# Side-chain changes in a nanobody against the DjlA N-terminal domain-containing protein

The target was the co-chaperone DjlA N-terminal domain-containing protein from a Myxococcales bacterium.

Target sequence: MTEPKAELTKLLTSIFADGIVDVSEHKALTAYRDHTVLSEADVQQVFTSFLENKFDEAMADGKISVQERLLIANIVRELKFPETAVPVHVRMMLQD

Starting nanobody, numbered sequentially along the chain: QVQLQESGGGLVQAGSSLRLACAATGSISSFDVMGWYRQAPGKQRGMVAIIMVDGYTKYADSVKGRFTISRDNAKNTVYLQMNSLKPEDTATYYCHAMEFPQLGLDGPDDNYWGQGTQVTVSS

In silico complex, binder last:
Amino acid sequence: MTEPKAELTKLLTSIFADGIVDVSEHKALTAYRDHTVLSEADVQQVFTSFLENKFDEAMADGKISVQERLLIANIVRELKFPETAVPVHVRMMLQD
Amino acid sequence: QVQLQESGGGLVQAGSSLRLACAATGSISSFDVMGWYRQAPGKQRGMVAIIMVDGYTKYADSVKGRFTISRDNAKNTVYLQMNSLKPEDTATYYCHAMEFPQLGLDGPDDNYWGQGTQVTVSS
């Protein structure tokens, strides 16, 4: 919606493009959070929207792979989702 | 071993309703996800609706408000109620069922597809 939210979405897309988040990418996300004008709630909203988009991609052709499930699990872990912020359908996909 | 059998397709006029059903045999337990996908000639297969074992549903934008997915876990059967059909809904409809693979394990992905049932909507 806003430019800061679009900037964060672009960062997340880059970080999770290959499914592996390295030390430099962790530092990039931390640096973003230290300098952002977004509230904690707005950051969480962007994270949740990003997760939902990845869920939708996994379901789009009906060929849900272990790799897609691992990517979604990695997003939840690496972005440190509070348990209550993970959508119910994602928790079920991950079999928590 | 798992077999999915669709039924309920046919030729109808725009504005009509159809109800698709898909029964799964050869499975010991309920599937994590069941759903319907459709493919029109020259197009890629696309999601129409999915329903998870606990009742969560997701629909393609083009069918929201017109189609309703439901499932009977005891019968391993998924249904698609299609109302207010449009010529654009014309496609082969495929039943899909899946159990999620365990995370981090080398087990196979258990995706199963039916043979498809034709839905044709004339104007």

All structures and outcomes here reflect how a structure prediction model saw the interface, and none was measured in a laboratory.

## Step 1: Asp32Gln

Asp32Gln was predicted to be tolerated, ranking about level with the starting design. In CDR1, the aspartate had no steady contact, and the longer, neutral glutamine only grazed target Met92. The starting design remained the baseline.

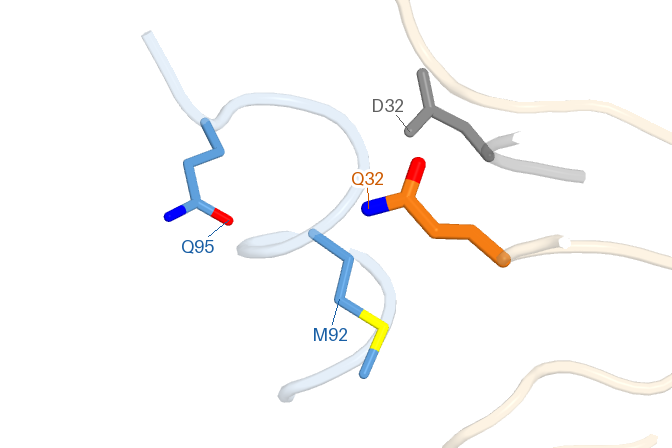
Asp32Gln near target Met92 and Gln95, with the old side chain gray, the new one orange and target residues blue. Dashes in these pictures mark polar contacts in a single prediction; the discussion ignores those that don't recur across predictions.

## Step 2: Met52His/Tyr56Asn/Lys58Arg

Met52His/Tyr56Asn/Lys58Arg ranked far worse and was discarded. In the baseline's CDR2, Met52 lay against target His89 and Met92, Tyr56 touched target His89, and Lys58 formed a salt bridge with target Asp56. Arginine preserved the charge, but the other changes made the packing surface more polar. The model could not place the variant reliably, and no single change could be blamed.

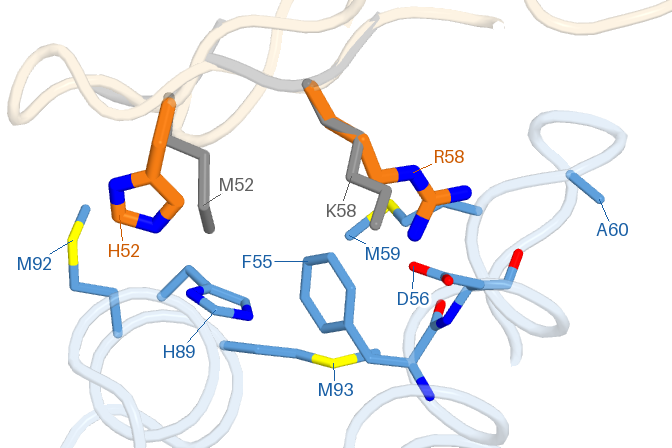
Met52His and Lys58Arg laid onto the earlier pose, near target Asp56, His89 and Met92.

## Step 3: Tyr56His/Met98Val/Phe100Leu

Tyr56His/Met98Val/Phe100Leu was predicted to be severely damaging. Besides Tyr56, it altered CDR3, where Met98 contacted target Ile64 and Phe100 nestled among target Met59, Arg69, Met92 and Met93. Each replacement was smaller, so lost packing may explain why no dependable pose emerged. The baseline stood.

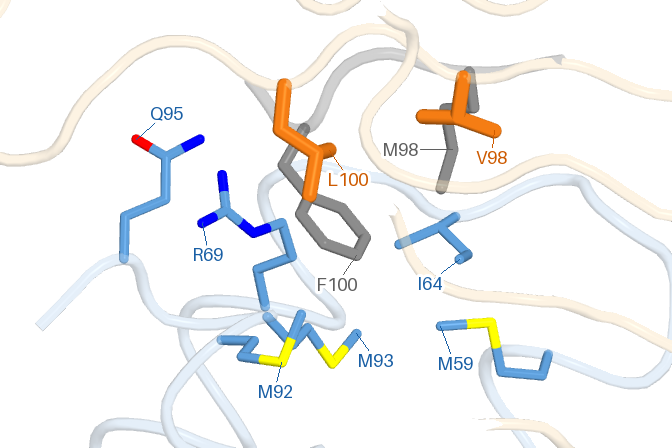
Phe100Leu and Met98Val laid onto the earlier pose, near target Met59, Ile64, Met92 and Met93.

## Step 4: Met52Ala

Met52Ala ranked far better and became the baseline. The alanine still touched target His89 but no longer reached target Met92, which binder Val53 now contacted. Binder Asp54 moved from target Met92 to Val88 and gained a hydrogen bond to the backbone of target His89. Meanwhile, framework Met47 lost its backbone hydrogen bond with target Ala60.

The methionine had probably acted as a spacer, and trimming it seems to have let neighbouring CDR2 residues settle against the target helix.

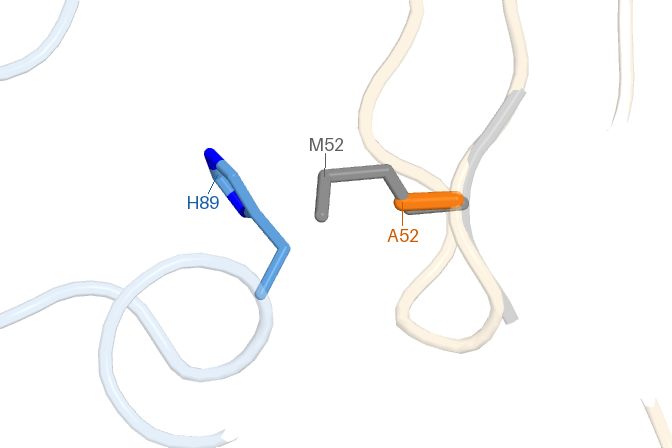
Met52Ala beside target His89, with the old binder laid onto the new pose.

## Step 5: Val53Ile

The predicted effect of Val53Ile was neutral. Both branched hydrophobic side chains rested on target Met92, and the extra carbon found no new partner. Valine was retained in CDR2.

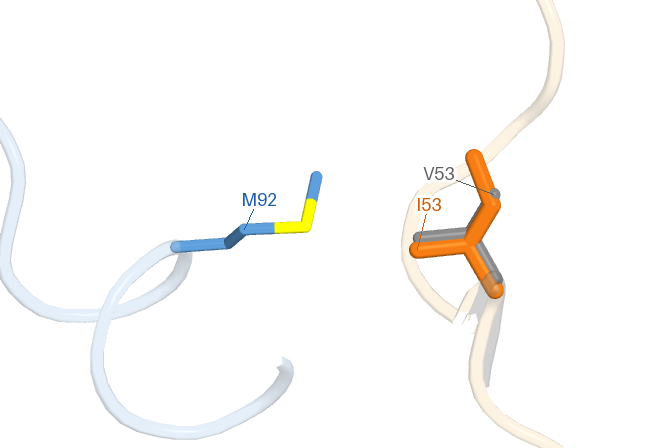
Val53Ile beside target Met92.

## Step 6: Leu105Ile

Leu105Ile ranked about the same as the baseline and was not kept. Neither isomer made lasting contact from this CDR3 position, so the different branching presumably mattered little.

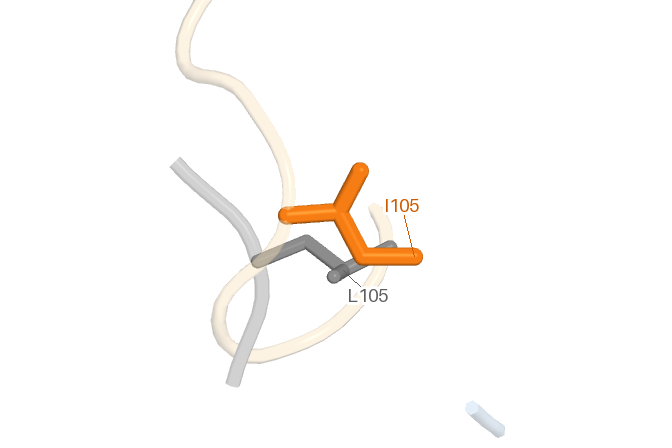
Leu105Ile, with no target residue close enough to be drawn.

## Step 7: Asp32Ser/Tyr56Lys/Pro101Val

Asp32Ser/Tyr56Lys/Pro101Val was far inferior by the score and was dropped. Binder Asp32 had only brushed target Met92, while Pro101 in CDR3 met target Arg69 through packing and a backbone hydrogen bond. Tyr56 by now lay against target Glu52, Phe55 and His89 and hydrogen-bonded to target Asp56. Losing that ring was a plausible cause, but the variant had no reliable pose to inspect.

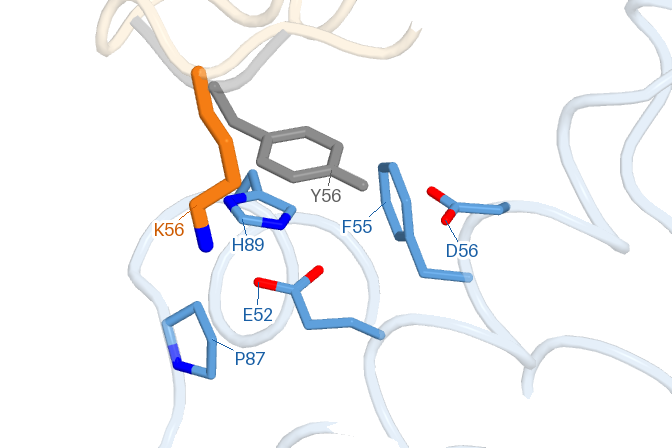
Tyr56Lys laid onto the earlier pose, near target Glu52, Phe55, Asp56 and His89.

## Step 8: Tyr56Lys/Pro101Tyr/Leu103Ile

For Tyr56Lys/Pro101Tyr/Leu103Ile, the predicted effect was strongly negative, and the baseline held. Leu103 in CDR3 had leaned on target Arg69 and Leu94, with a backbone hydrogen bond to target Gln95. Again the complex could not be modelled with confidence. This step and the previous one both replaced Tyr56 and Pro101, leaving either under suspicion.

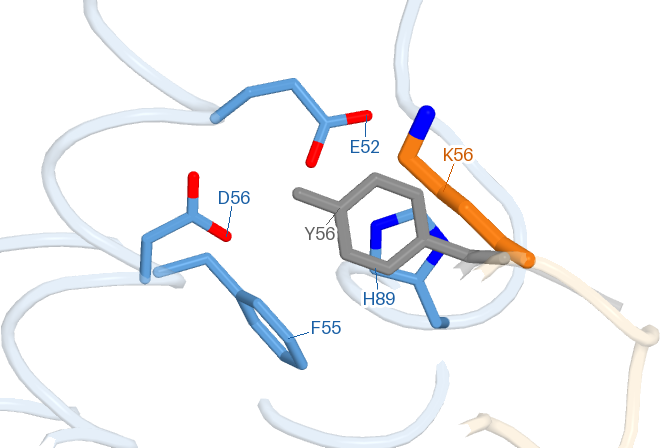
Tyr56Lys laid onto the earlier pose, beside target Glu52, Phe55, Asp56 and His89.

## Step 9: His96Gln/Pro101Leu/Gln102Leu

His96Gln/Pro101Leu/Gln102Leu was predicted to be advantageous, and all three CDR3 changes entered the baseline. Gln96 preserved the histidine's packing and backbone-directed hydrogen bond at target Gly62, a role that suits an amide. Leu101 rested on target Gln95, giving up the proline's contacts with target Arg69. Leu102 had no steady partner, whereas the glutamine had engaged target Arg69 and Asp96.

Elsewhere, binder Leu103 reached target Ile64, binder Asp109 met target Lys63, and Met47 regained its backbone bond with target Ala60. Binder Tyr37 and Asn111 lost hydrogen bonds to target Gly62, and Val53 left target Met92. The gain may have come from a resettled CDR3, but could not be credited to one change.

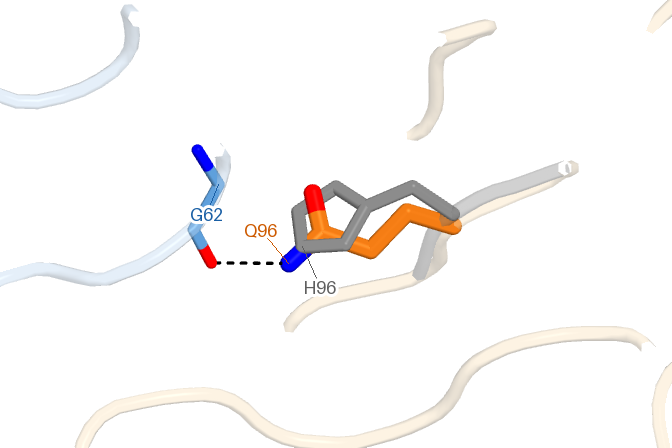
His96Gln beside target Gly62.

## Step 10: Tyr56Lys

Tyr56Lys alone ranked far worse and was rejected, yielding no trustworthy pose. Lysine might have seemed a match for the acidic target Glu52 and Asp56, but its flexible chain lacks the flat face that tyrosine offered target Phe55 and His89. This change could by itself have accounted for steps 7 and 8.

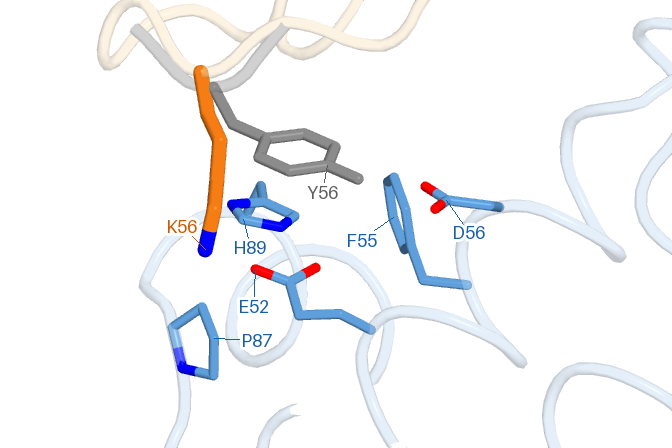
Tyr56Lys laid onto the earlier pose, among target Glu52, Phe55, Asp56, Pro87 and His89.

## Step 11: Phe100Leu

Phe100Leu was inferior by the score, so phenylalanine stayed. The ring had spanned target Phe55, Ile64, Met92 and Met93, whereas leucine reached only the methionines. Binder Val33, Met98 and Asp109 also lost their respective contacts with target Met59, Ile64 and Lys63, although Asn111 recovered its bond to target Gly62. Leucine was apparently too small to fill this hydrophobic site.

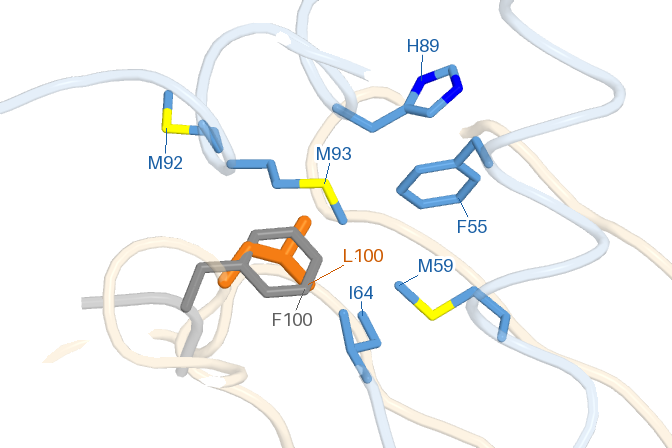
Phe100Leu among target Phe55, Ile64, Met92 and Met93.

## Step 12: Tyr56Met/Leu101Lys/Leu103Glu

Tyr56Met/Leu101Lys/Leu103Glu was predicted to be highly damaging and was set aside. Methionine offered neither the ring nor the hydroxyl of Tyr56. Charges replaced Leu101, which had touched target Gln95, and Leu103, which had covered target Ile64 and made a backbone hydrogen bond with target Arg69. The pose became uncertain, and the contributions could not be separated.

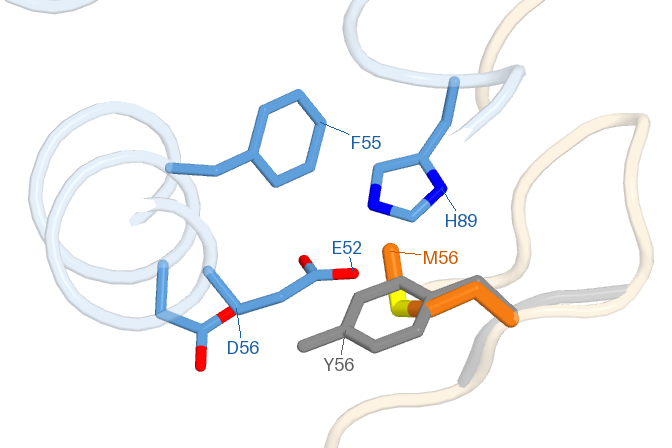
Tyr56Met near target Glu52, Phe55, Asp56 and His89.

## Step 13: Tyr56Gln

Tyr56Gln ranked far below the baseline and was not adopted. The nanobody took a different pose, with Gln56 against target Ile20 and Leu70, away from the tyrosine's partners. An ability to hydrogen-bond was apparently not enough to preserve the original arrangement.

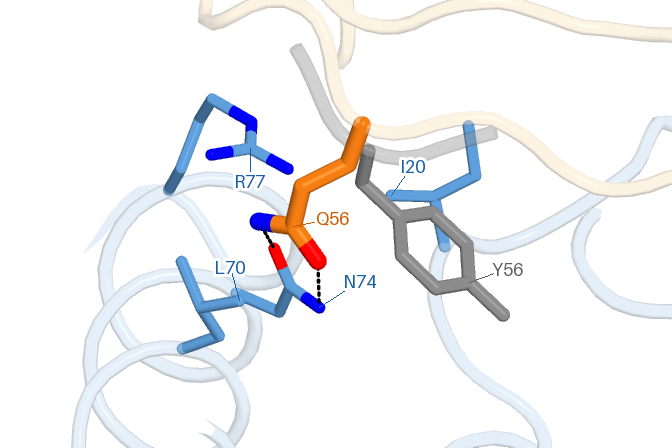
Tyr56Gln near target Ile20 and Leu70, with the old binder laid onto the new pose.

## Step 14: Tyr56His

Tyr56His had a strongly negative predicted effect, leaving the baseline in place and the variant without a credible pose. Histidine is aromatic, but smaller and more polar than tyrosine. It probably could not both cover target Phe55 and His89 and reach target Asp56.

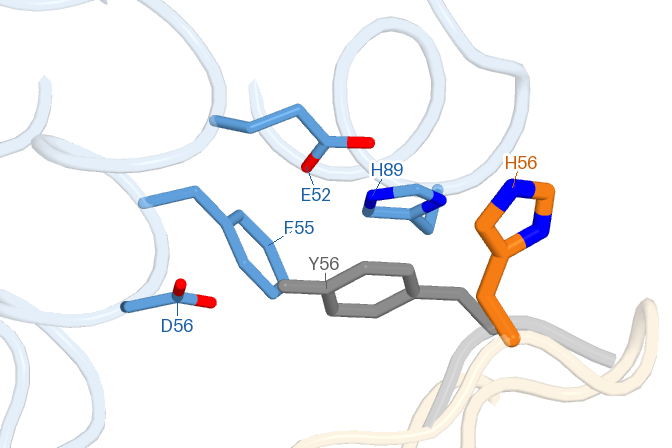
Tyr56His laid onto the earlier pose, near target Phe55, Asp56 and His89.

## Step 15: Tyr56Ile

By the score, Tyr56Ile was far inferior, and it too was discarded. Isoleucine is hydrophobic but short and branched, and its side chain cannot hydrogen-bond to target Asp56. The absence of a reliable pose suggested that nonpolar character alone was insufficient.

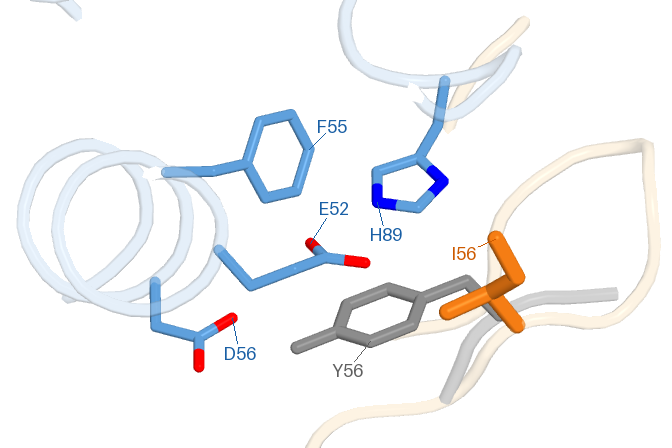
Tyr56Ile laid onto the earlier pose, near target Glu52, Phe55, Asp56 and His89.

## Step 16: Tyr56Glu

Tyr56Glu ranked far worse, so tyrosine remained. The model found no convincing placement. Glutamate would have brought negative charge close to target Glu52 and Asp56, but because neutral and positive replacements fared badly too, loss of the phenol group was the likelier common cause.

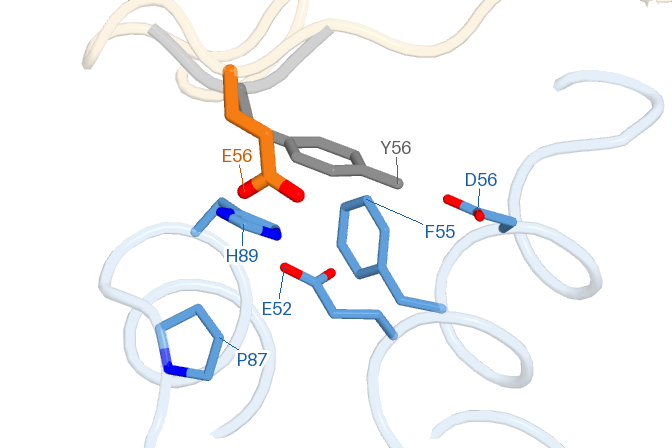
Tyr56Glu laid onto the earlier pose, beside target Glu52, Phe55, Asp56 and His89.

## Step 17: Asp54Thr/Leu101Ile/Leu103Phe

Asp54Thr/Leu101Ile/Leu103Phe was predicted to be very damaging and was not carried forward. Binder Asp54 had contacted target Val88 and His89, hydrogen-bonding to both the backbone and side chain of the latter. Threonine might not have sustained those bonds, or phenylalanine might have crowded target Ile64 and Arg69. Isoleucine also reshaped the residue facing target Gln95. With no dependable pose, the cause stayed unresolved.

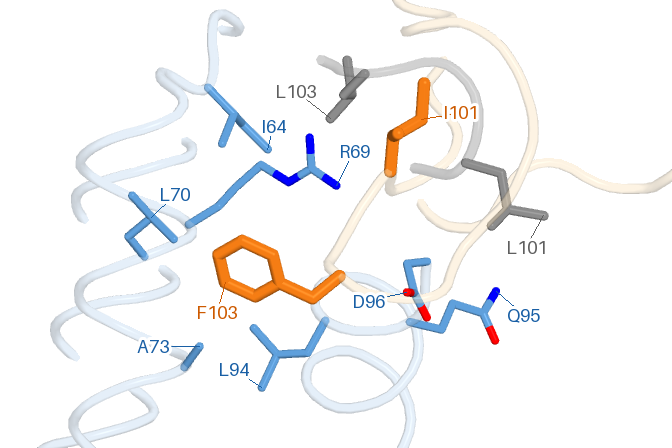
Leu103Phe and Leu101Ile laid onto the earlier pose, near target Ile64, Arg69 and Gln95.

## Step 18: Lys58Ser/Leu101Phe/Leu103Ile

Lys58Ser/Leu101Phe/Leu103Ile was predicted to be tolerated, with no clear gain, and the baseline was kept. Ser58 replaced the salt bridge to target Asp56 with a hydrogen bond. Phe101 lost steady contact, while Ile103 still touched target Ile64 but lacked the backbone bond to target Arg69. Binder Val53 returned to target Met92, and Asp109 lost a backbone bond with target Ile64. The lost interactions seemed dispensable, at least in this combination.

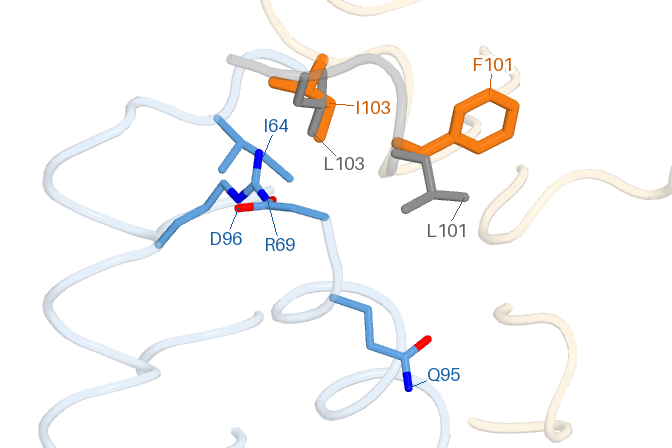
Leu103Ile and Leu101Phe near target Ile64, Arg69 and Gln95.

## The resulting design

The best design came from step 9 and carried Met52Ala/His96Gln/Pro101Leu/Gln102Leu. It ranked far better than the start, with a moderately confident predicted interface.

Final sequence: QVQLQESGGGLVQAGSSLRLACAATGSISSFDVMGWYRQAPGKQRGMVAIIAVDGYTKYADSVKGRFTISRDNAKNTVYLQMNSLKPEDTATYYCQAMEFLLLGLDGPDDNYWGQGTQVTVSS

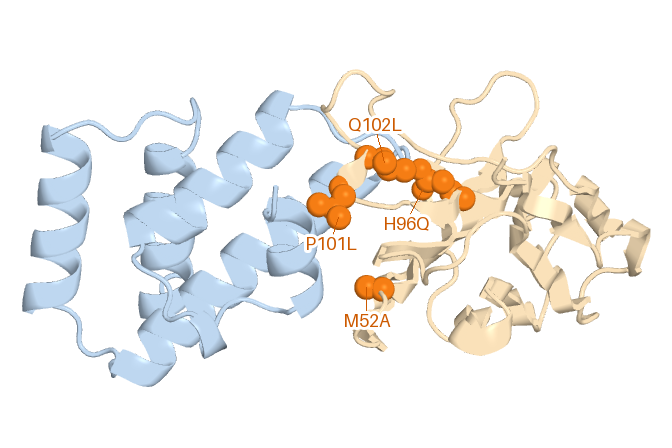
The final complex, with the target pale blue, the binder pale orange and the changed side chains as orange spheres.

## What the predictions favored

Above all, the predictions favored tyrosine at binder position 56, with its ring against target Phe55 and His89 and a hydrogen bond to target Asp56. Phenylalanine and tryptophan were not tried there. They also favored a small residue at binder position 52, facing target His89, and a large aromatic at 100, among target Phe55, Ile64, Met92 and Met93.

In supporting roles, binder Asp54 hydrogen-bonded to target His89, and Val33, Ile50 and Met98 covered target Met59. Framework Tyr37, Met47 and Trp113 joined Gln96 along the target stretch from Met59 to Gly62. Either lysine or serine at binder position 58 engaged target Asp56, and either leucine or isoleucine at 103 met target Ile64. Positions 32, 53 and 105 accepted modest changes without benefit.

The changes to avoid, by these predictions, were replacing Tyr56, shrinking Phe100 and restoring the bulky methionine at binder position 52. Altering Asp54 also warranted caution, although it was never tested alone.